The starting design is a 63-residue minibinder that rests a helix, along with neighbouring loops and strands, against its target, mycothiol acetyltransferase from Ferrimicrobium. Every structure, gain, loss and tie described here is computed rather than measured.

Target sequence: MPVRHANPGDALGIGTVHVVSWQAAYRGVLAQDYLDSLDPAQRGANWRRYLNGPLPHDESVFVAEVKPNNVLGFASVGQSRDANGVGELRCLYVTPEHWGEGIGRDLMSSSVDALVACGFREATLWVLDSNNRARKFYETSGWAVDQGAKQETIGGITVCEVRYRRTLA

Starting design: MVERINPDMTLEKKGDVDYVRVKASALQYVYDWMSDYYGNLDLYDIKQEPRGNNYIITVKRKQ

Backbone model:
Amino acid sequence: MPVRHANPGDALGIGTVHVVSWQAAYRGVLAQDYLDSLDPAQRGANWRRYLNGPLPHDESVFVAEVKPNNVLGFASVGQSRDANGVGELRCLYVTPEHWGEGIGRDLMSSSVDALVACGFREATLWVLDSNNRARKFYETSGWAVDQGAKQETIGGITVCEVRYRRTLA
Amino acid sequence: MVERINPDMTLEKKGDVDYVRVKASALQYVYDWMSDYYGNLDLYDIKQEPRGNNYIITVKRKQ
């Protein structure tokens, strides 16, 4: 799957993948009316504001697409908000209709390469404790759960996130 | 008056313009917070500018 750097023109596609992936991954976990309220256009507009730049020098967003204007997945990396000098995989989402096709692996490869190129020697990510599909994917991609945990309230539901860590160099 | 919103972000309201200062590492997330705080961001003129290790986001409701 071709993976490239995102540009502001990808924002609606990114926002769409972001929303549909959440709706699929968190059915039965988050409140259904909250999931139904998620708006791809609003999410896309926020992504466009961010992508219009300038981006921080250690941040990158990648898209996987088959053809122009058909974003199937995206990933975002940068410096961790939790620790200086540590990279973070902030987002990695693939449209549900294309799960199991290696798109996530291709996005992960570009994400790790970008973090290494920025000089990070390790990276973290946060994932909902209950998202077993994502956790298995990260574990097979060389990430291991560490002691980090936090609670968040999303759509009126308290959920727990756990942290994964990977050595990069 | 400058108010601390969280460790990464402050808000200063000055007349009819708001200034959101955010650490560069949190820039990706600031627009989600702003959507919750302001509602529909299309009703506002928004500019972002880097300033050292921060970004300054200027928010003014459209006339």
């Amino acid at each position: 799957m071709p993976v490239r750097h995102a540009n502001p023109g990808d924002a609606l596609g990114i926002g769409t993948v972001h929303v549909v992936s959440w709706q699929a991954a968190y059915r039965g976990v988050l409140a259904q009316d909250y999931l139904d309220s998620l708006d791809p256009a609003q999410r896309g507009a926020n992504w466009r504001r961010y992508l219009n730049g300038p981006l921080p020098h250690d941040e990158s967003v990648f898209v996987a697409e088959v053809k122009p204007n058909n974003v199937l997945g995206f990933a975002s990396v940068g410096q961790s908000r939790d620790a200086n000098g540590v990279g973070e995989l902030r987002c990695l989402y693939v449209t549900p209709e294309h799960w199991g096709e290696g798109i996530g692996r291709d996005l992960m490869s570009s994400s790790v390469d970008a973090l290494v190129a920025c000089g990070f020697r390790e990276a973290t990510l946060w994932v909902l404790d209950s998202n077993n599909r994502a956790r298995k994917f990260y574990e097979t991609s060389g990430w291991a759960v560490d002691q980090g945990a936090k609670q968040e309230t999303i759509g009126g539901i308290t959920v727990c996130e756990v942290r994964y860590r990977r050595t990069l160099a | 008056m400058v108010e601390r919103i969280n460790p990464d972000m402050t808000l200063e309201k000055k007349g009819d313009v708001d200034y959101v200062r955010v650490k560069a590492s949190a820039l990706q997330y600031v627009y989600d917070w702003m959507s919750d705080y302001y509602g529909n961001l299309d009703l506002y003129d928004i500019k972002q500018e880097p300033r050292g290790n921060n970004y300054i986001i200027t928010v003014k409701r459209k006339q």

On the binder's helix, Leu27, Gln28 and Tyr31 gather around the target's Tyr50, while Tyr29 lies against the target's Arg81 and Arg90. The binder's Asp8, Asp32 and Asp42 form salt bridges with target Arg81, Arg43 and Arg49, respectively. From the binder's strands, Gln48, Pro50 and Tyr55 meet a target loop running from Gly53 to Pro56. This design is the first running best, and each variant is built on and compared with the running best of the moment.

Problem: What does L27V do in the binder's helix?

Solution: It underperforms in silico. Valine still touches the target's Tyr50 and Pro56, as leucine does, but it is shorter and less suited to a helix, either of which could explain the loss.

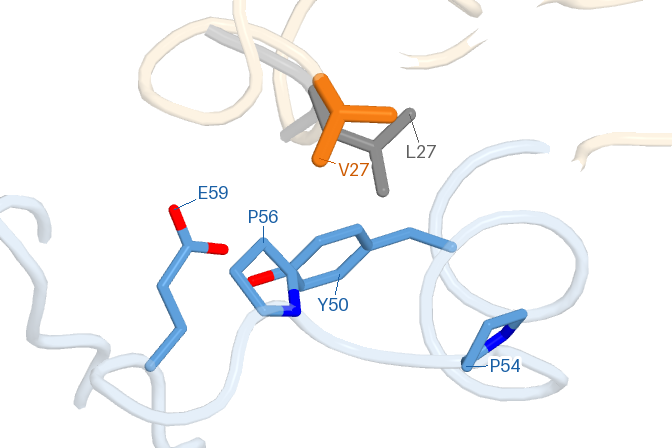
L27V, with the old side chain in gray, the new one in orange, and target Tyr50, Pro54, Pro56 and Glu59 in blue. Only one of the repeated predictions is pictured each time, with dashes for its possible hydrogen bonds; the text counts only contacts that most of the models share.

Problem: How does Y29S, further along the helix, fare?

Solution: The calculation disfavors it. Tyrosine lays its ring against target Arg81 and Arg90, whereas the serine variant cannot be placed reliably. A small hydroxyl side chain probably offers too little surface for the flat ends of these arginines.

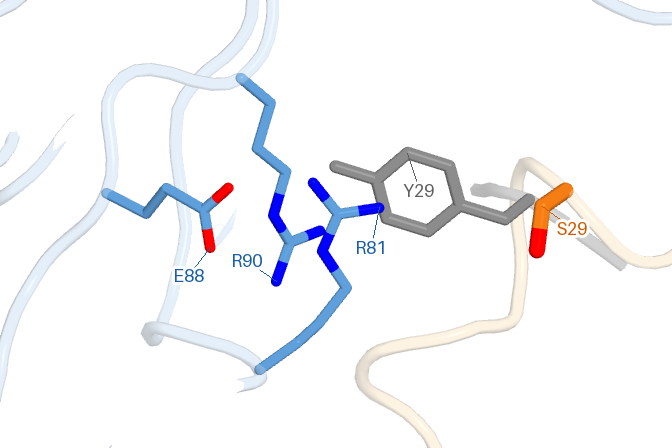
Y29S beside target Arg81, Glu88 and Arg90.

Problem: What about an acid at the same position, Y29E?

Solution: The predicted loss is large. Glutamate might seem a natural partner for the arginines that Tyr29 touches, but no dependable binding arrangement emerges. Charge apparently cannot stand in for the ring.

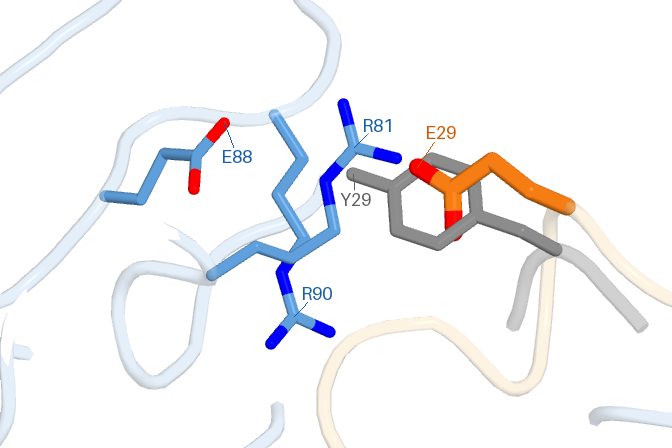
Y29E with target Arg81, Glu88 and Arg90.

Problem: What follows from I57V, in the binder's last strand?

Solution: This variant outperforms the start in silico and becomes the running best. Neither isoleucine nor the smaller valine keeps in contact with the target, although binder Gln48 gains a hydrogen bond to the backbone of target Pro54. The effect is presumably indirect, perhaps through a shift in how the strands settle.

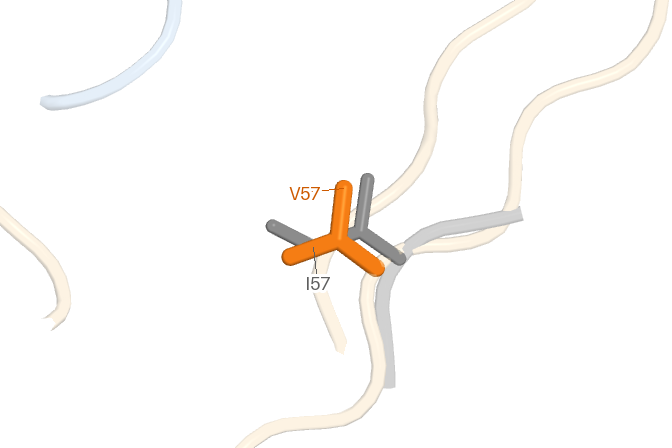
I57V, with no target residue close enough to draw.

Problem: How does the strand substitution Q48F compare?

Solution: It is predicted to destabilize the complex severely. Glutamine hydrogen-bonds to the backbone of target Gly53 and Pro54, and with phenylalanine the binder's placement becomes uncertain. The ring has no way to make those bonds, a likely cause of the loss.

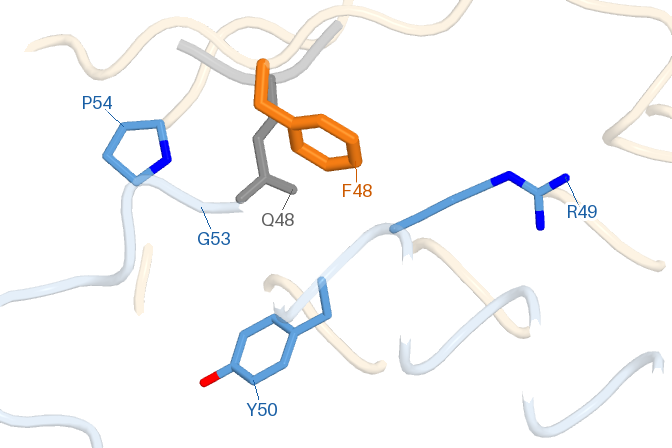
Q48F laid onto the earlier design's pose, near target Arg49, Tyr50, Gly53 and Pro54.

Problem: What happens when the helix takes L27Y+D32H?

Solution: The pair is strongly disfavored by the calculation, and its docking is unresolved. Leu27 normally sits against target Tyr50 and Pro56, while Asp32 pairs with target Arg43 and hydrogen-bonds to Asn46. Tyrosine may crowd the first site and histidine gives up the negative charge at the second, but their effects cannot be separated.

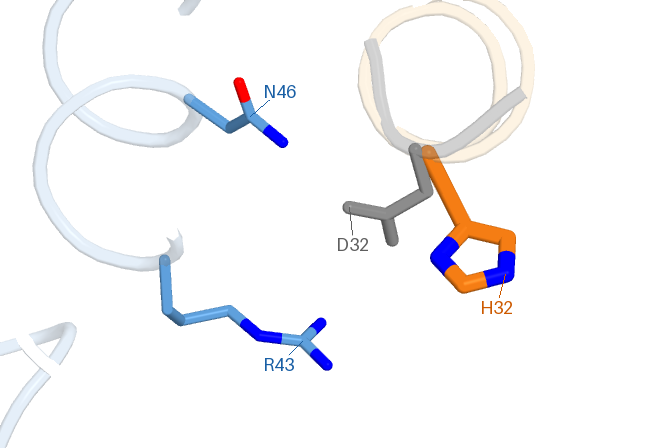
D32H laid onto the earlier design's pose, beside target Arg43 and Asn46.

Problem: How does Y29E behave with Val57 in place?

Solution: It again underperforms by a wide margin in silico. This time glutamate forms a salt bridge with target Arg81, but the ring's packing against Arg81 and Arg90 is gone, and binder Gln28 loses its hydrogen bond to target Ser76. Even a completed charge pair seems a poor trade for the aromatic surface.

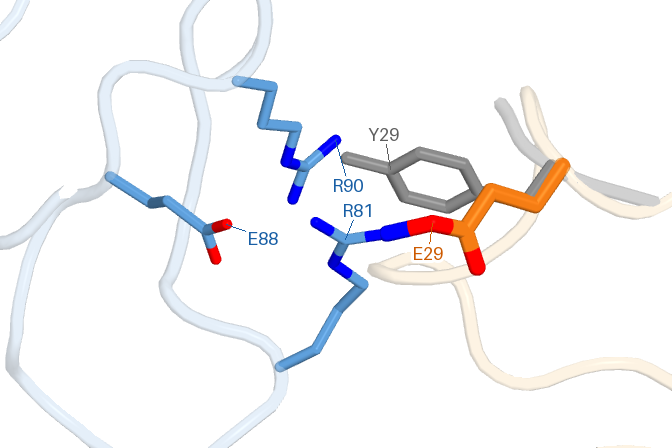
Y29E among target Arg81, Glu88 and Arg90.

Problem: What is the effect of K14I, in the binder's second strand?

Solution: It brings a large predicted loss. Lys14 has no lasting contact with the target, yet the isoleucine variant lacks a trustworthy bound position. The contacts do not explain this result.

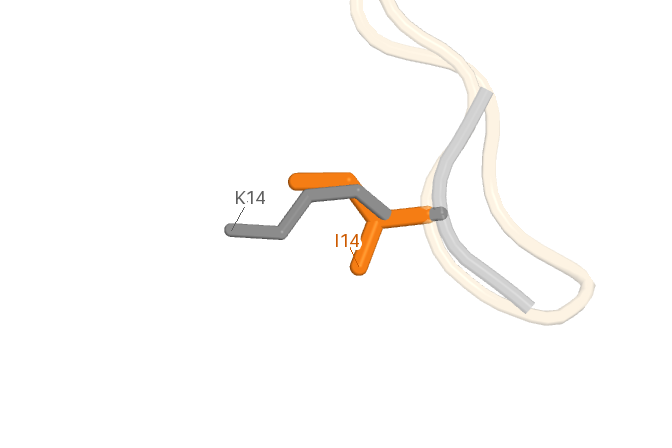
K14I, with no target residue near enough to show.

Problem: What does P7K do in an early loop of the binder?

Solution: The calculation favors it, so Lys7 joins Val57 in the running best. Proline makes no persistent target contact, whereas lysine hydrogen-bonds to the backbone of target Arg81. Elsewhere, binder Gln28 picks up a hydrogen bond to target Arg90, and binder Gln48 loses its bond to target Pro54. A longer, more flexible residue may help this loop reach the target.

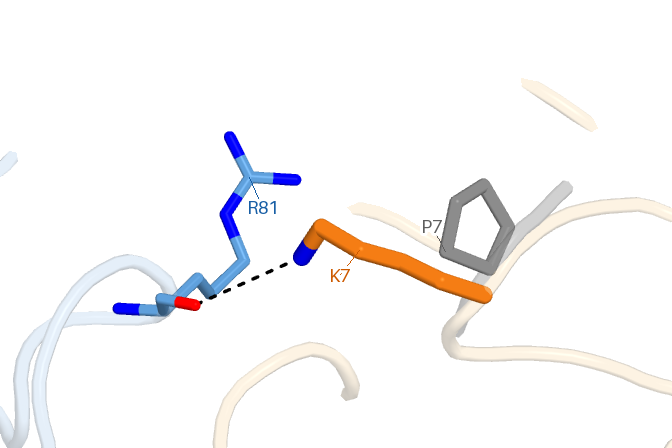
P7K next to target Arg81.

Problem: How does Q48I fare in the binder's fourth strand?

Solution: It underperforms heavily in silico. Glutamine touches target Gly53 and hydrogen-bonds to its backbone, while isoleucine leaves the binding geometry in doubt. As with phenylalanine, a nonpolar side chain seems ill suited to this stretch of backbone.

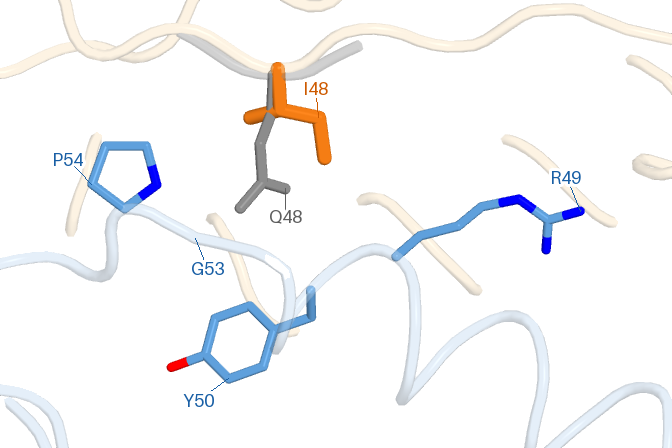
Q48I laid onto the earlier design's pose, with target Arg49, Tyr50, Gly53 and Pro54.

Problem: What comes of V2I, in the binder's first strand?

Solution: The prediction is essentially unchanged, and the substitution is not carried forward. Neither residue steadily engages the target. Binder Asp8 gains a salt bridge with target Arg81 relative to the running best, but the positive charge of binder Lys7 also comes close to that arginine, so the effects may cancel.

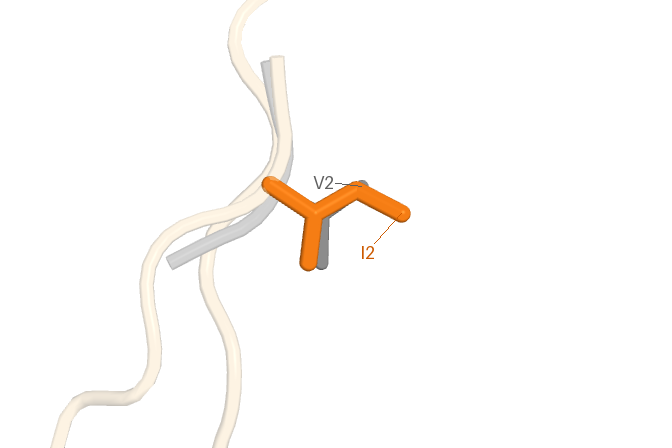
V2I, with no target residue within drawing range.

Problem: How does Y29W+Y55Q, spanning the helix and last strand, compare?

Solution: The combination is predicted to destabilize the complex greatly. Tryptophan preserves the packing against target Arg81 and Arg90. Glutamine, however, only grazes target Pro56, where Tyr55 rests on Pro54 and Pro56 and hydrogen-bonds to the backbone of Pro54 and Leu55. The binder's Lys7 and Gln28 also lose their bonds to target Arg81 and Arg90, and its Gln48 switches from target Gly53 to Pro54. These contacts cast suspicion on Y55Q, though neither substitution is tested alone.

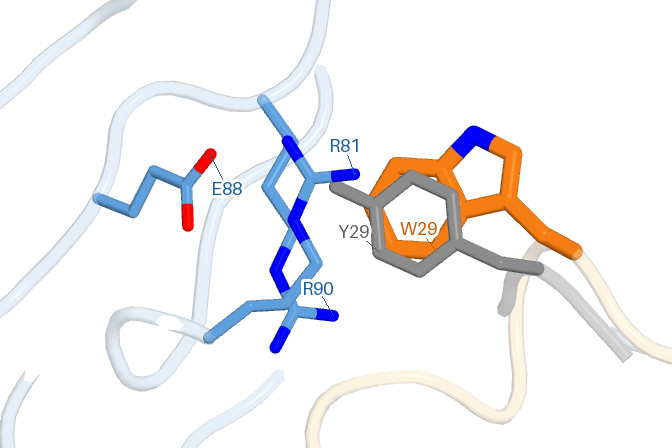
Y29W beside target Arg81, Glu88 and Arg90.

Problem: What does Y55V do on its own?

Solution: The result is a steep predicted loss. Valine just brushes target Pro56 and lacks tyrosine's bonds to the loop backbone. Binder Ser25 gains contact with target Arg81, but binder Gln28 and Gln48 lose hydrogen bonds to target Arg90 and Gly53. Tyrosine probably suits this site because it combines a ring for the prolines with a hydroxyl for the backbone.

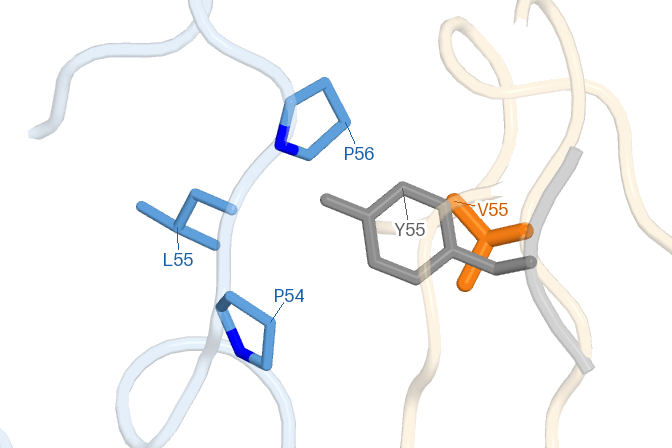
Y55V with target Pro54, Leu55 and Pro56.

Problem: What happens with W33F+Y38F in the helix?

Solution: The pair is predicted to stabilize the complex, and both substitutions enter the running best. Neither position holds a target contact before or after, though binder Gln48 regains its hydrogen bond to the backbone of target Pro54. The smaller, less polar rings may adjust the binder's own packing, but neither can be credited individually.

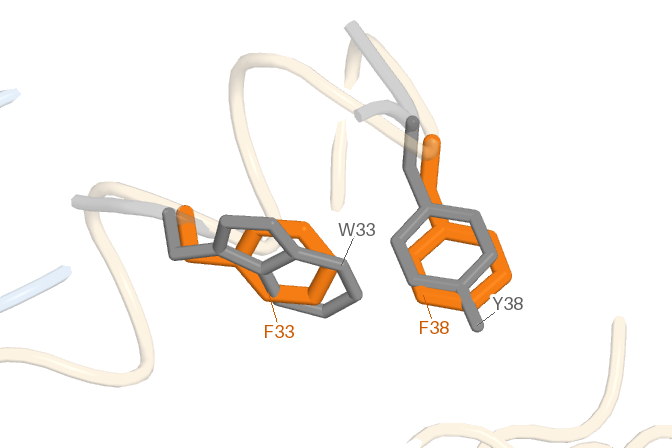
W33F+Y38F, with no target residue close enough to appear.

Problem: How does L41K fare in the loop after the helix?

Solution: It is sharply disfavored by the calculation. Leucine leans against target Arg49, and the lysine variant finds no convincing placement. Putting a positive charge beside that arginine plausibly replaces useful packing with repulsion.

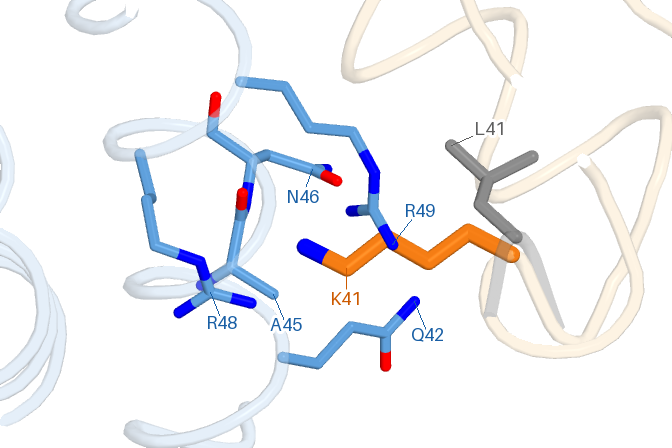
L41K laid onto the earlier design's pose, near target Gln42, Ala45, Asn46, Arg48 and Arg49.

Problem: What is the effect of L27M in the helix?

Solution: It underperforms the running best in silico. Methionine keeps leucine's contact with target Tyr50 but drops Pro56. Binder Gln48 also loses hydrogen bonds to the backbone of target Tyr50 and Pro54, as does binder Tyr55 with target Leu55. Leucine's forked tip may span this site better than a flexible, unbranched chain.

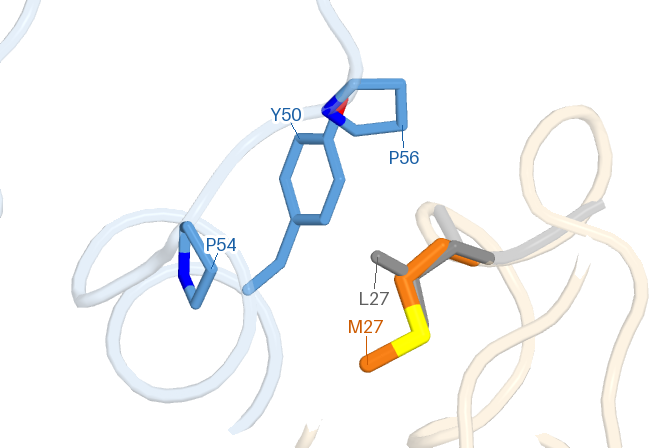
L27M beside target Tyr50, Pro54 and Pro56.

Problem: What does Y31L do in the middle of the helix?

Solution: A large loss is predicted. Tyrosine lies across target Asn46, Arg49 and Tyr50, and with leucine the complex has no well-defined arrangement. The smaller side chain probably cannot cover this broad patch of the target's helix.

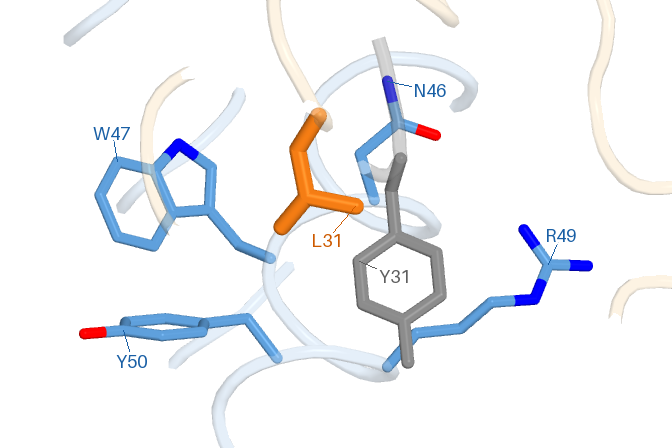
Y31L with target Asn46, Trp47, Arg49 and Tyr50.

The best design in this series carries P7K+W33F+Y38F+I57V. It far outperforms the start in silico, and its interface is predicted with confidence.

Final design: MVERINKDMTLEKKGDVDYVRVKASALQYVYDFMSDYFGNLDLYDIKQEPRGNNYIVTVKRKQ

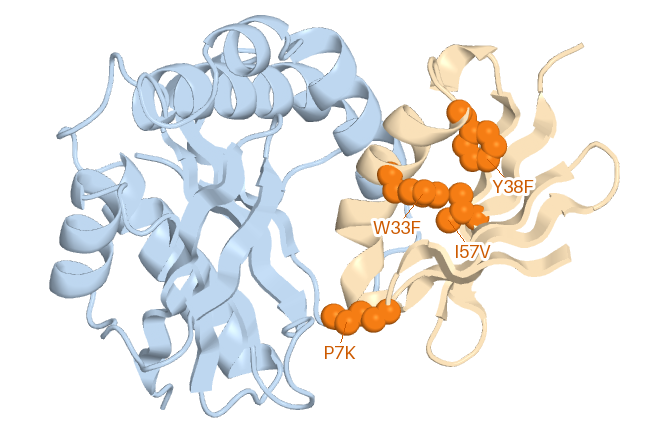
The whole final complex, with the target in pale blue, the binder in pale orange and the side chains that differ from the start as orange spheres.

So what does this target want from a binder? Along the binder's helix, the predictions favor leucine at 27 against target Tyr50 and Pro56, an aromatic ring at 29 against target Arg81 and Arg90, and tyrosine at 31 across the target's helix. Facing the target's Gly53 to Pro56 loop, they favor glutamine at 48 and tyrosine at 55, both able to hydrogen-bond to backbone. Binder Leu41 is preferred over lysine beside target Arg49, and binder Lys7 over proline near target Arg81. The binder's Gln28 and its salt-bridging Asp8, Asp32 and Asp42 remain in the modelled interface, although no variant isolates their contributions.

The predicted gains all come from positions that begin without a steady target contact, including Val57 and the pair Phe33 and Phe38, though K14I shows that such positions are not automatically safe. The calculations argue against trading the interface tyrosines for smaller residues, making position 48 nonpolar, or placing a positive charge at 41. They also disfavor swapping the ring at 29 for an acid, however inviting the nearby arginines look.